# Fitting a minibinder to a helical surface of a DUF2059 protein

A mostly nonpolar surface with charges set into it asks two things of a binder: to shield the greasy side chains from water, and to avoid burying a polar group without a partner. The target here, a DUF2059 domain-containing protein from Roseobacteraceae, presents such a surface, with helices rich in isoleucine and methionine interrupted by glutamate, arginine and glutamine. All structures and outcomes below are predictions from a model, and none has been checked by experiment.

Target sequence: MKFTTTLAAALLCATPLFAQDEERLEAARAYVESDVQQKLMTDMLSPEMIMAQMGPALQQVPTEQLEIITNIVSEEVNRIRPAMEQAMIQGAATTFSLEEIEALTAFYSSPLGASAMSKMTPFMQSTMGTLQPELQAMQSQVMQRVQAELQQ

Starting binder, 70 residues: SLRREFRRLIDLIEDPDIRESVRRIADAFFDVFFPDDGDDPDDDDPVQREVLRFLDMLIDSVLFFERLAQ

Predicted starting complex, target first:
Amino acid sequence: MKFTTTLAAALLCATPLFAQDEERLEAARAYVESDVQQKLMTDMLSPEMIMAQMGPALQQVPTEQLEIITNIVSEEVNRIRPAMEQAMIQGAATTFSLEEIEALTAFYSSPLGASAMSKMTPFMQSTMGTLQPELQAMQSQVMQRVQAELQQ
Amino acid sequence: SLRREFRRLIDLIEDPDIRESVRRIADAFFDVFFPDDGDDPDDDDPVQREVLRFLDMLIDSVLFFERLAQ
């Protein structure tokens, strides 16, 4: 029985796994390239959203300086976006099963799923704004406790 | 200088395309808002404070996501 028969059996068993991996990659690509995911990525990486993270102080900045910064940020975001999409495709294909990827895509393509996804950015911004002082206080407490433990 | 300190942090980013893009963004912010590379920062300038906060947040976020991907 022999080495050759064992190798042939292993190759036959591996064929469905390679087909499944290709199906998962194609499903993951469809998920990342879906209209909802592309709109979310465009909105979160938009110059308007990025500049909003800097707060109201930017209202004092002359328009010429804002245009320079906005153009450079847009250029660099566009430069890295293909790499980010490939990472999301690979990550989805290795993390989720084919059926899970298909379920995520179906949900986010539905009217309720698309509506919920469009609200994730404002939800996260509101939640993080509320929690920022508490997270900073927690970080300070953790640092003080770690330093005290090291000193004994 | 503040520019040099931020470049040192950006060098911790492992992906070379992302590292270069973050470096170009940071350089643009320093070119526009810190003509002396942050050697004499103005503590009363709210724009400079928000720029530094944003750059710190950007770099920390990139480093955090790289650790998650490993």

At the start, the binder's helix 2 runs along the target from Ile80 to Val61, with binder Arg24 forming a salt bridge to target Glu76. The binder's helix 3 lies against target Ile50, Gln53, Met54, Ala57 and Val61. Every substitution is in the binder, and each variant is built on and compared with the best design so far.

## Position 18 and helix 3

Ile18 to Phe, in helix 2, is predicted to boost binding. Isoleucine touches only the target's Ile80, whereas the ring also reaches Ala83 and Met84, probably burying more of this nonpolar patch. Nearby, binder Asp17 gains a salt bridge and a backbone hydrogen bond to target Arg79, and binder Ser21 also hydrogen-bonds to that arginine. Phe18 is carried forward.

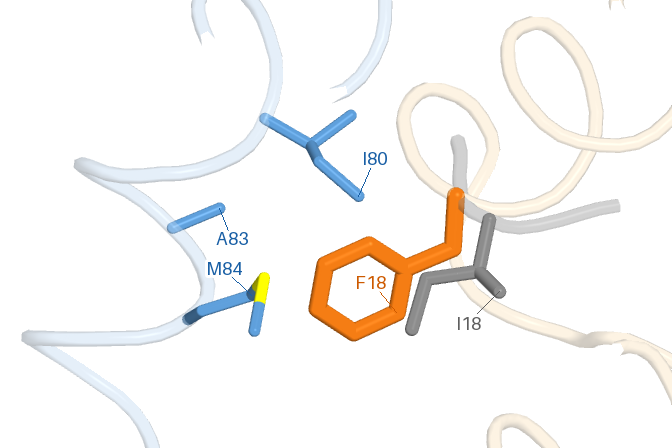
Ile18 to Phe beside target Ile80, Ala83 and Met84, with the old side chain gray, the new one orange and target residues blue. These views use one predicted model apiece and draw its polar contacts as dashes; some don't hold up in repeat predictions, and the text doesn't count them.

Glu66 to Trp, in helix 3, is inferior by the score and is dropped. Neither side chain holds a steady contact with the target, so the large ring adds no packing. Binder Val47 loses touch with target Ala57, but the contacts do not explain this distant effect.

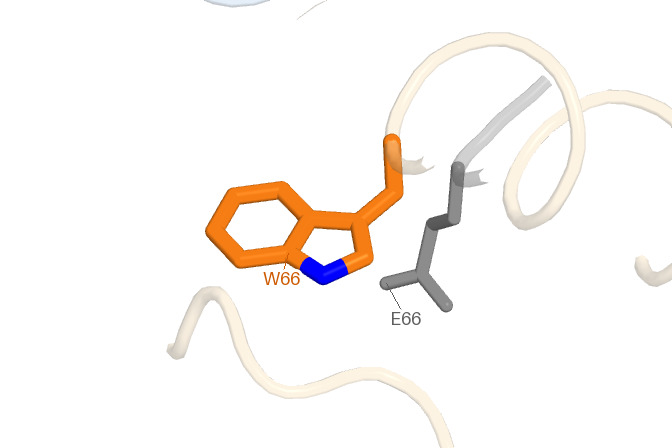
Glu66 to Trp, with no target residue close enough to be drawn.

For Phe54 to Leu, in helix 3, the predicted effect is negative. The ring rests against the target's Ile50, Gln53 and Met54, while leucine only grazes Gln53 and Leu58. Binder Val47 and Glu50 find new contacts, including a hydrogen bond from Glu50 to the backbone of target Gly55, but binder Phe29 and Glu50 both lose target Met54. Leucine seems too small for the space, and Phe54 stays.

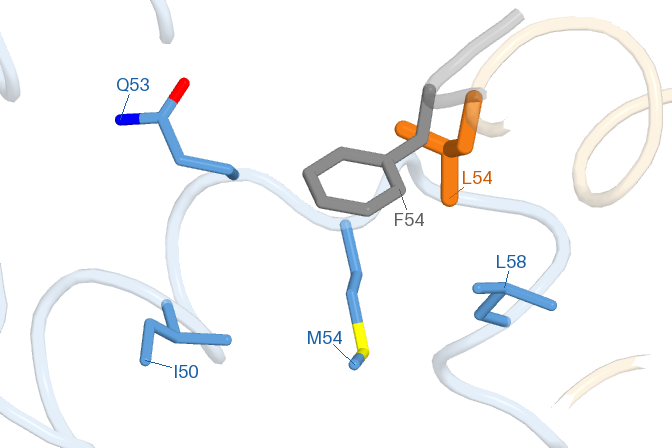
Phe54 to Leu among target Ile50, Gln53, Met54 and Leu58.

## The middle and rim of the interface

Phe29 to Tyr in helix 2, together with Arg53 to Lys in helix 3, is predicted to destabilize the complex severely. Tyr29 keeps the target's Met54 and Ile69 but loses Val73, and Lys53 gives up the arginine's contact with target Gln139. The pose shifts, and binder Met57 leaves target Gln53. A hydroxyl may be costly in such nonpolar surroundings, though the two substitutions cannot be separated. Neither is kept.

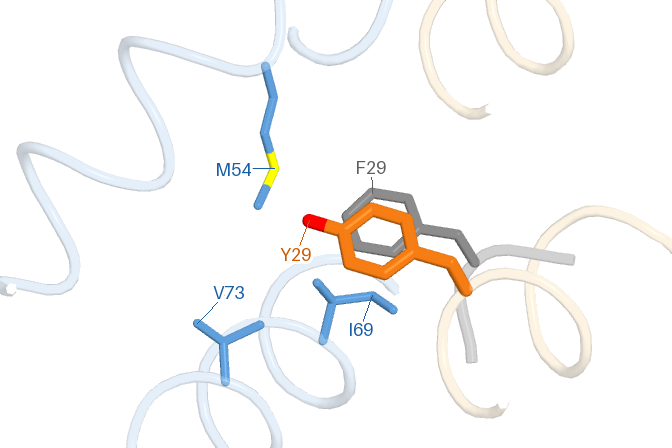
Phe29 to Tyr beside target Met54, Ile69 and Val73.

Ala69 to Tyr, near the end of helix 3, leaves predicted binding about the same. The side chain trades the target's Ala87 for Met88. There appears to be room for a ring here but little reward for it, and Ala69 remains.

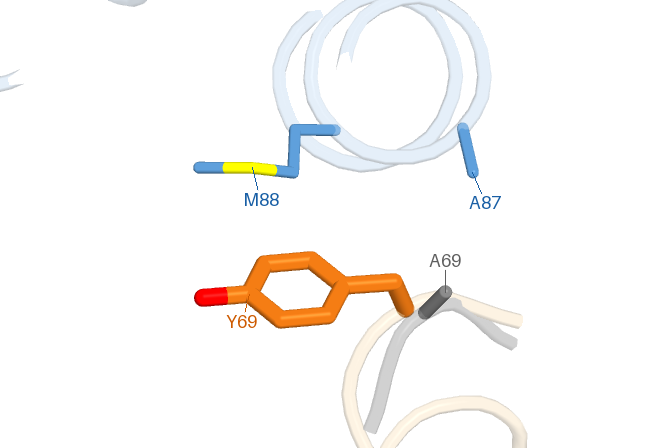
Ala69 to Tyr near target Ala87 and Met88, with the old binder laid onto the new pose.

Phe18 to Leu is predicted to diminish binding sharply. The ring's contacts with target Ile80, Ala83 and Met84 give way to no steady contact at all, and binder Phe65 loses target Met84 too. Since leucine is also nonpolar, the reach and flat shape of the ring are probably what count. Phe18 is retained.

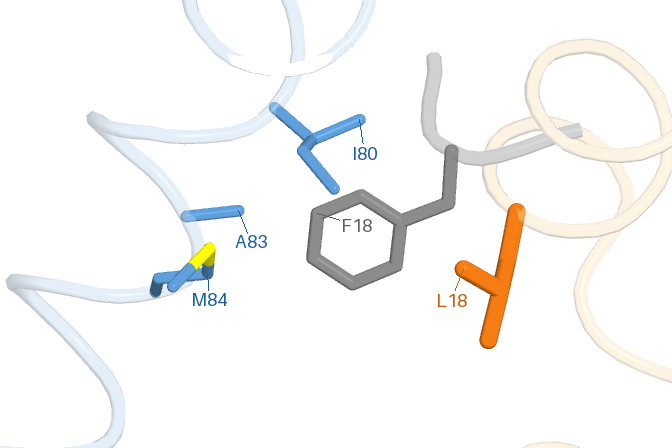
Phe18 to Leu beside target Ile80, Ala83 and Met84.

The variant combining Glu20 to Asp in helix 2 with Ala69 to Leu is inferior by the score. Glu20 lies against target Arg79, which the shorter aspartate hardly reaches. Leu69 touches target Ala87, just as alanine does. The weakened arginine contact is a possible cause, but neither substitution is tried alone, and both are discarded.

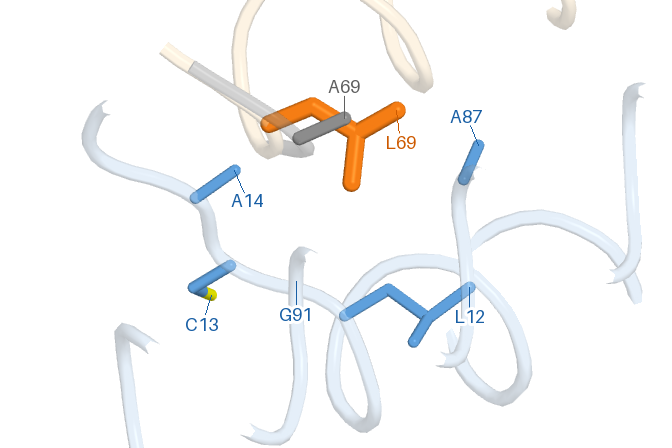
Ala69 to Leu near target Ala87, Gly91 and Leu12 to Ala14, with the old binder laid onto the new pose.

## Helix 2 and the start of helix 3

Phe33 to Leu, in helix 2, is predicted to stabilize the complex. Both side chains contact the target's Val61 and Ile69, so the differences lie elsewhere. The backbone of binder Val32 gains a hydrogen bond to target Gln65, and binder Glu50 gains hydrogen bonds to the backbone of target Gly55 and Leu58. Some packing is lost, as binder Phe29, Glu50 and Phe54 leave target Val73, Met54 and Ile50, respectively. The smaller side chain may let this end settle into a better fit. Leu33 joins the best design so far.

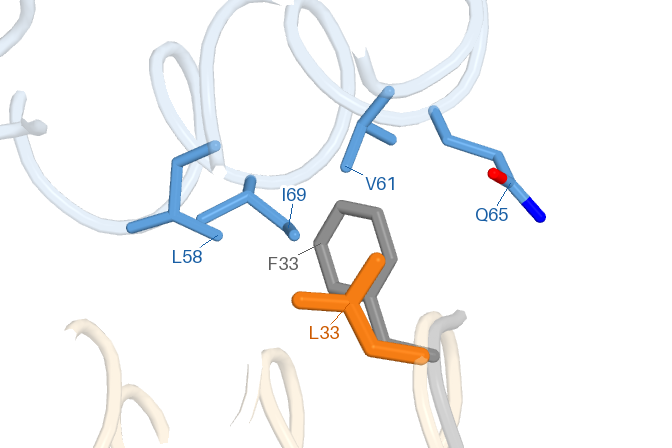
Phe33 to Leu among target Leu58, Val61, Gln65 and Ile69.

The predicted effect of Arg24 to His, in helix 2, is roughly neutral. Arginine forms a salt bridge with target Glu76 but sits near the like charge of target Arg79. Histidine hydrogen-bonds to Glu76, escapes that repulsion and adds contact with target Ile72. The gains and losses plausibly cancel, and Arg24 stays.

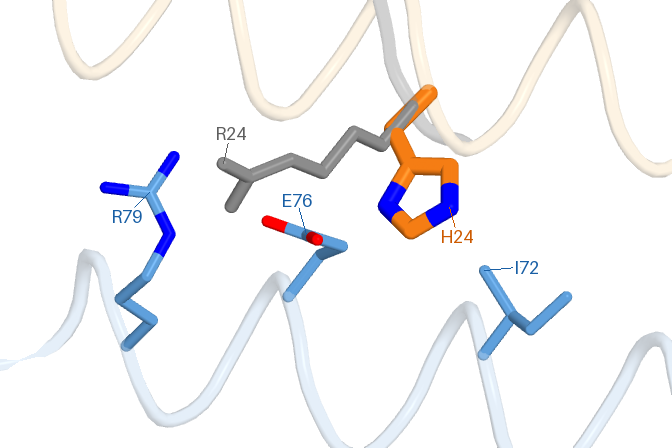
Arg24 to His beside target Ile72, Glu76 and Arg79.

Val47 to Trp with Ala69 to Tyr, at opposite ends of helix 3, has a strongly negative predicted effect. The original residues touch target Ala57 and Ala87, respectively, but the variant has no reliable pose from which to read contacts. Tyr69 alone was neutral in an earlier design, so suspicion falls on Trp47, which may be too bulky for its place. The pair is set aside.

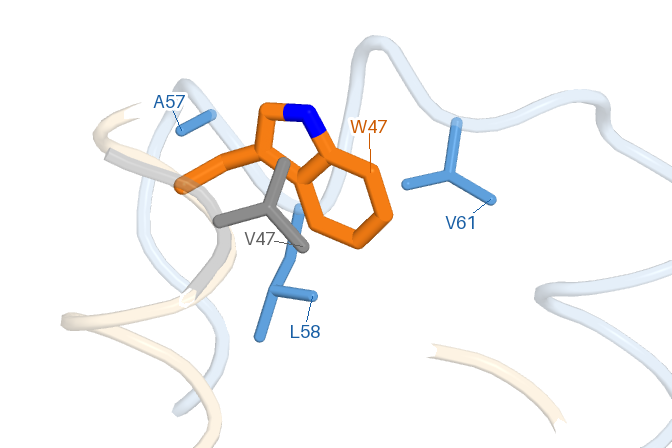
Val47 to Trp near target Ala57, Leu58 and Val61, with the variant laid onto the earlier design's pose.

Pro46 to Tyr, early in helix 3, is far inferior by the score. Tyrosine keeps proline's contact with target Ala57 and adds Gln60, and a few contacts appear elsewhere. However, binder Val47 loses target Ala57, and binder Glu50 loses both its packing and its hydrogen bond with target Gly55. The ring may displace its neighbors, or proline's rigidity may help shape the start of the helix. Pro46 is kept.

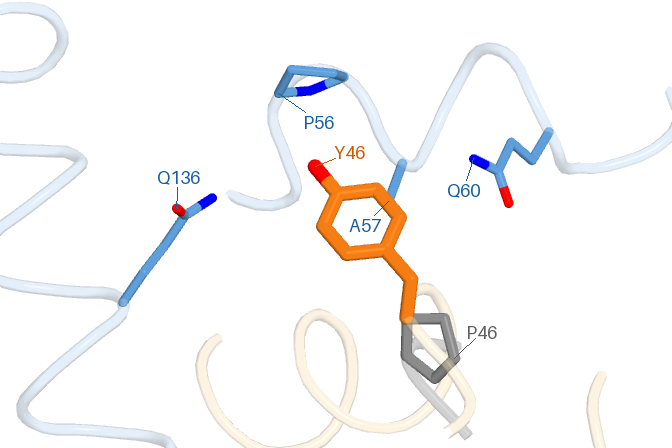
Pro46 to Tyr near target Pro56, Ala57, Gln60 and Gln136.

Phe18 to Leu combined with Val47 to Glu is predicted to destabilize the complex greatly. Where Phe18 covered target Ile80, Ala83 and Met84 and Val47 met target Ala57, the model now cannot place the binder with confidence. Leu18 was already very costly alone, so this says little about a charge at position 47. Neither substitution goes forward.

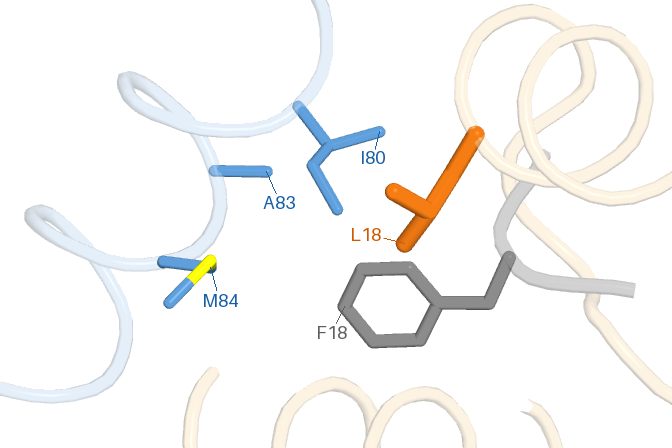
Phe18 to Leu shown with target Ile80, Ala83 and Met84.

Leu33 to Arg is predicted to diminish binding by a wide margin. Leucine sits against target Val61 and Ile69, while arginine finds no lasting partner. The hydrogen bonds from binder Val32 to target Gln65 and from binder Glu50 to target Leu58 also disappear. A charged group is costly to bury and probably turns away from this nonpolar patch. Leu33 remains.

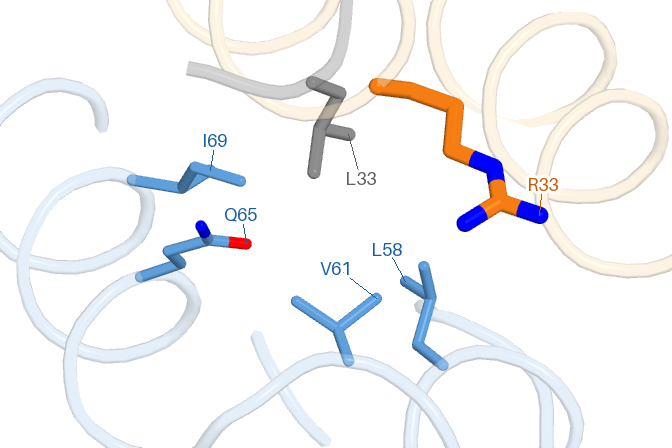
Leu33 to Arg among target Leu58, Val61, Gln65 and Ile69.

## The flanks of the interface and its polar contacts

Phe18 to Tyr together with Val47 to Ile is superior by the score. Tyr18 preserves the ring's contacts with target Ile80, Ala83 and Met84 and adds a hydrogen bond to the backbone of Ala83. Ile47, one carbon larger than valine, keeps target Ala57 and reaches Val61. Each extends an existing fit, and either or both could explain the gain. Both are carried forward.

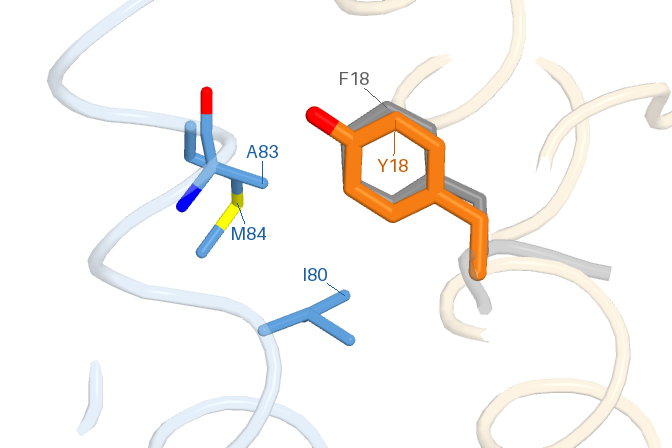
Phe18 to Tyr beside target Ile80, Ala83 and Met84.

Leu68 to Ala, late in helix 3, has a negative predicted effect. Leucine spans target Ala87 and Gly91, whereas alanine reaches only Ala87. Binder Tyr18 also loses its hydrogen bond and its contact with target Met84, and binder Phe65 loses target Met88. Leucine probably both covers a shallow surface and braces the neighboring rings, and it is retained.

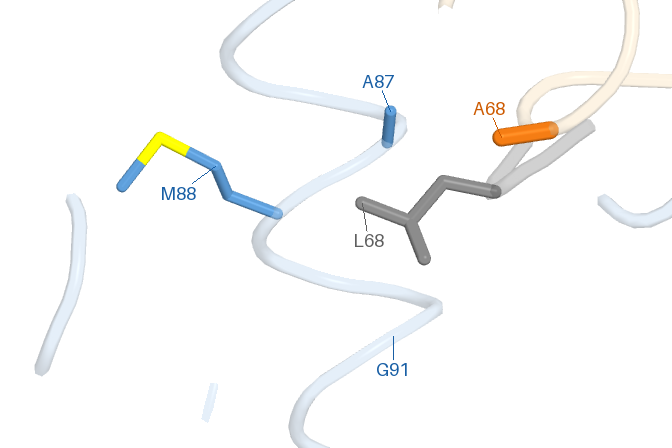
Leu68 to Ala near target Ala87, Met88 and Gly91.

The pair Arg24 to Tyr and Glu50 to Arg is predicted to diminish binding drastically. No trustworthy pose emerges. The variant removes both the arginine that pairs with target Glu76 and the glutamate that hydrogen-bonds to the backbone of target Gly55, Ala57 and Leu58. Arginine cannot accept hydrogen bonds as a carboxylate does, and position 24 tolerated histidine, so Arg50 is the likelier cause, though it is not isolated. Both are dropped.

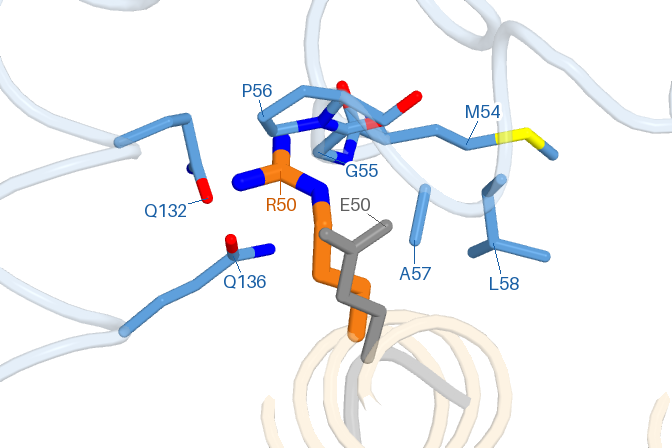
Glu50 to Arg near target Met54 to Leu58, Gln132 and Gln136, with the variant laid onto the earlier design's pose.

Glu20 to Arg makes little difference by the score. In the best design so far, the glutamate only brushes target Arg79. Arginine lies against it but brings a like charge close, so the added contact may offset the repulsion. Glu20 stays.

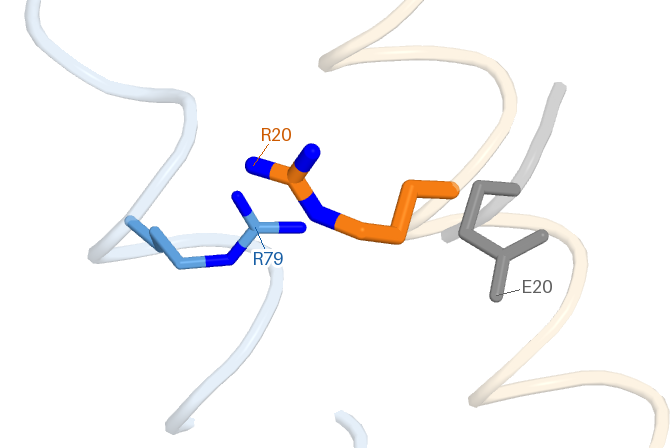
Glu20 to Arg beside target Arg79.

Ala28 to Lys with Leu33 to Asn, both in helix 2, is predicted to destabilize the complex markedly. Ala28 had rested on target Ile72, and Leu33 on target Val61 and Ile69, but the variant's placement is too uncertain to describe. Both substitutions present polar groups to nonpolar side chains, which plausibly explains the loss without showing which matters more. Neither is adopted.

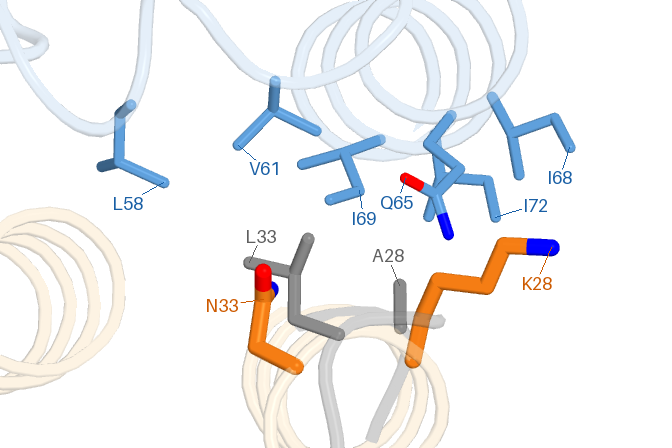
Leu33 to Asn and Ala28 to Lys near target Val61, Gln65, Ile69 and Ile72, with the variant laid onto the earlier design's pose.

## The whole interface

The best design overall carries Ile18 to Tyr, Phe33 to Leu and Val47 to Ile. It is far superior to the start by the score, and its interface is modelled with confidence.

Final binder: SLRREFRRLIDLIEDPDYRESVRRIADAFFDVLFPDDGDDPDDDDPIQREVLRFLDMLIDSVLFFERLAQ

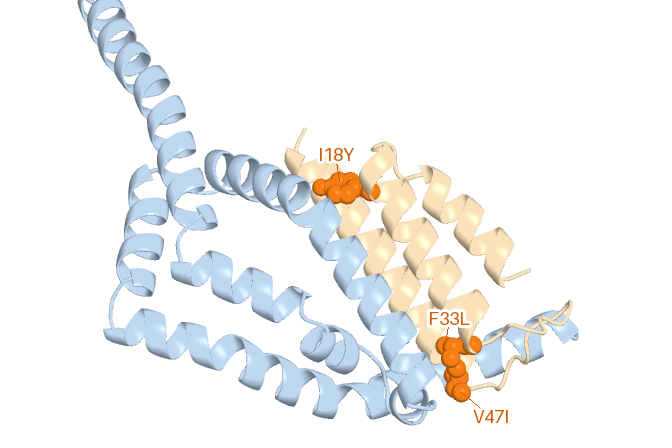
The final complex, with the target pale blue, the binder pale orange and the side chains that differ from the start as orange spheres.

The predictions favor nonpolar side chains sized to each patch. On one flank, binder position 18 needs an aromatic ring over target Ile80, Ala83 and Met84, with binder Phe65 and Leu68 extending the coverage to target Ala87, Met88 and Gly91. On the other, target Val61 and Ile69 prefer leucine to phenylalanine at binder position 33, while valine or isoleucine at position 47 meets target Ala57. Between them, phenylalanine is favored over leucine at binder position 54, and binder Ile25, Ala28 and Phe29 cover the target's Val73, Ile72, Met54 and Ile69.

Polar groups appear to fit best where they have partners: binder Glu50 at the backbone of target Gly55, Ala57 and Leu58, and arginine or histidine at position 24 facing target Glu76. Binder positions 20 and 69 each tolerate a very different side chain, without predicted gain.

The predictions argue against leucine at binder position 18, arginine at 33, tyrosine at 46, tryptophan at 66, and smaller side chains at 54 or 68. On evidence from paired substitutions only, they also suggest avoiding polar groups at 28 or 29, a bulky ring at 47 and a charge reversal at 50.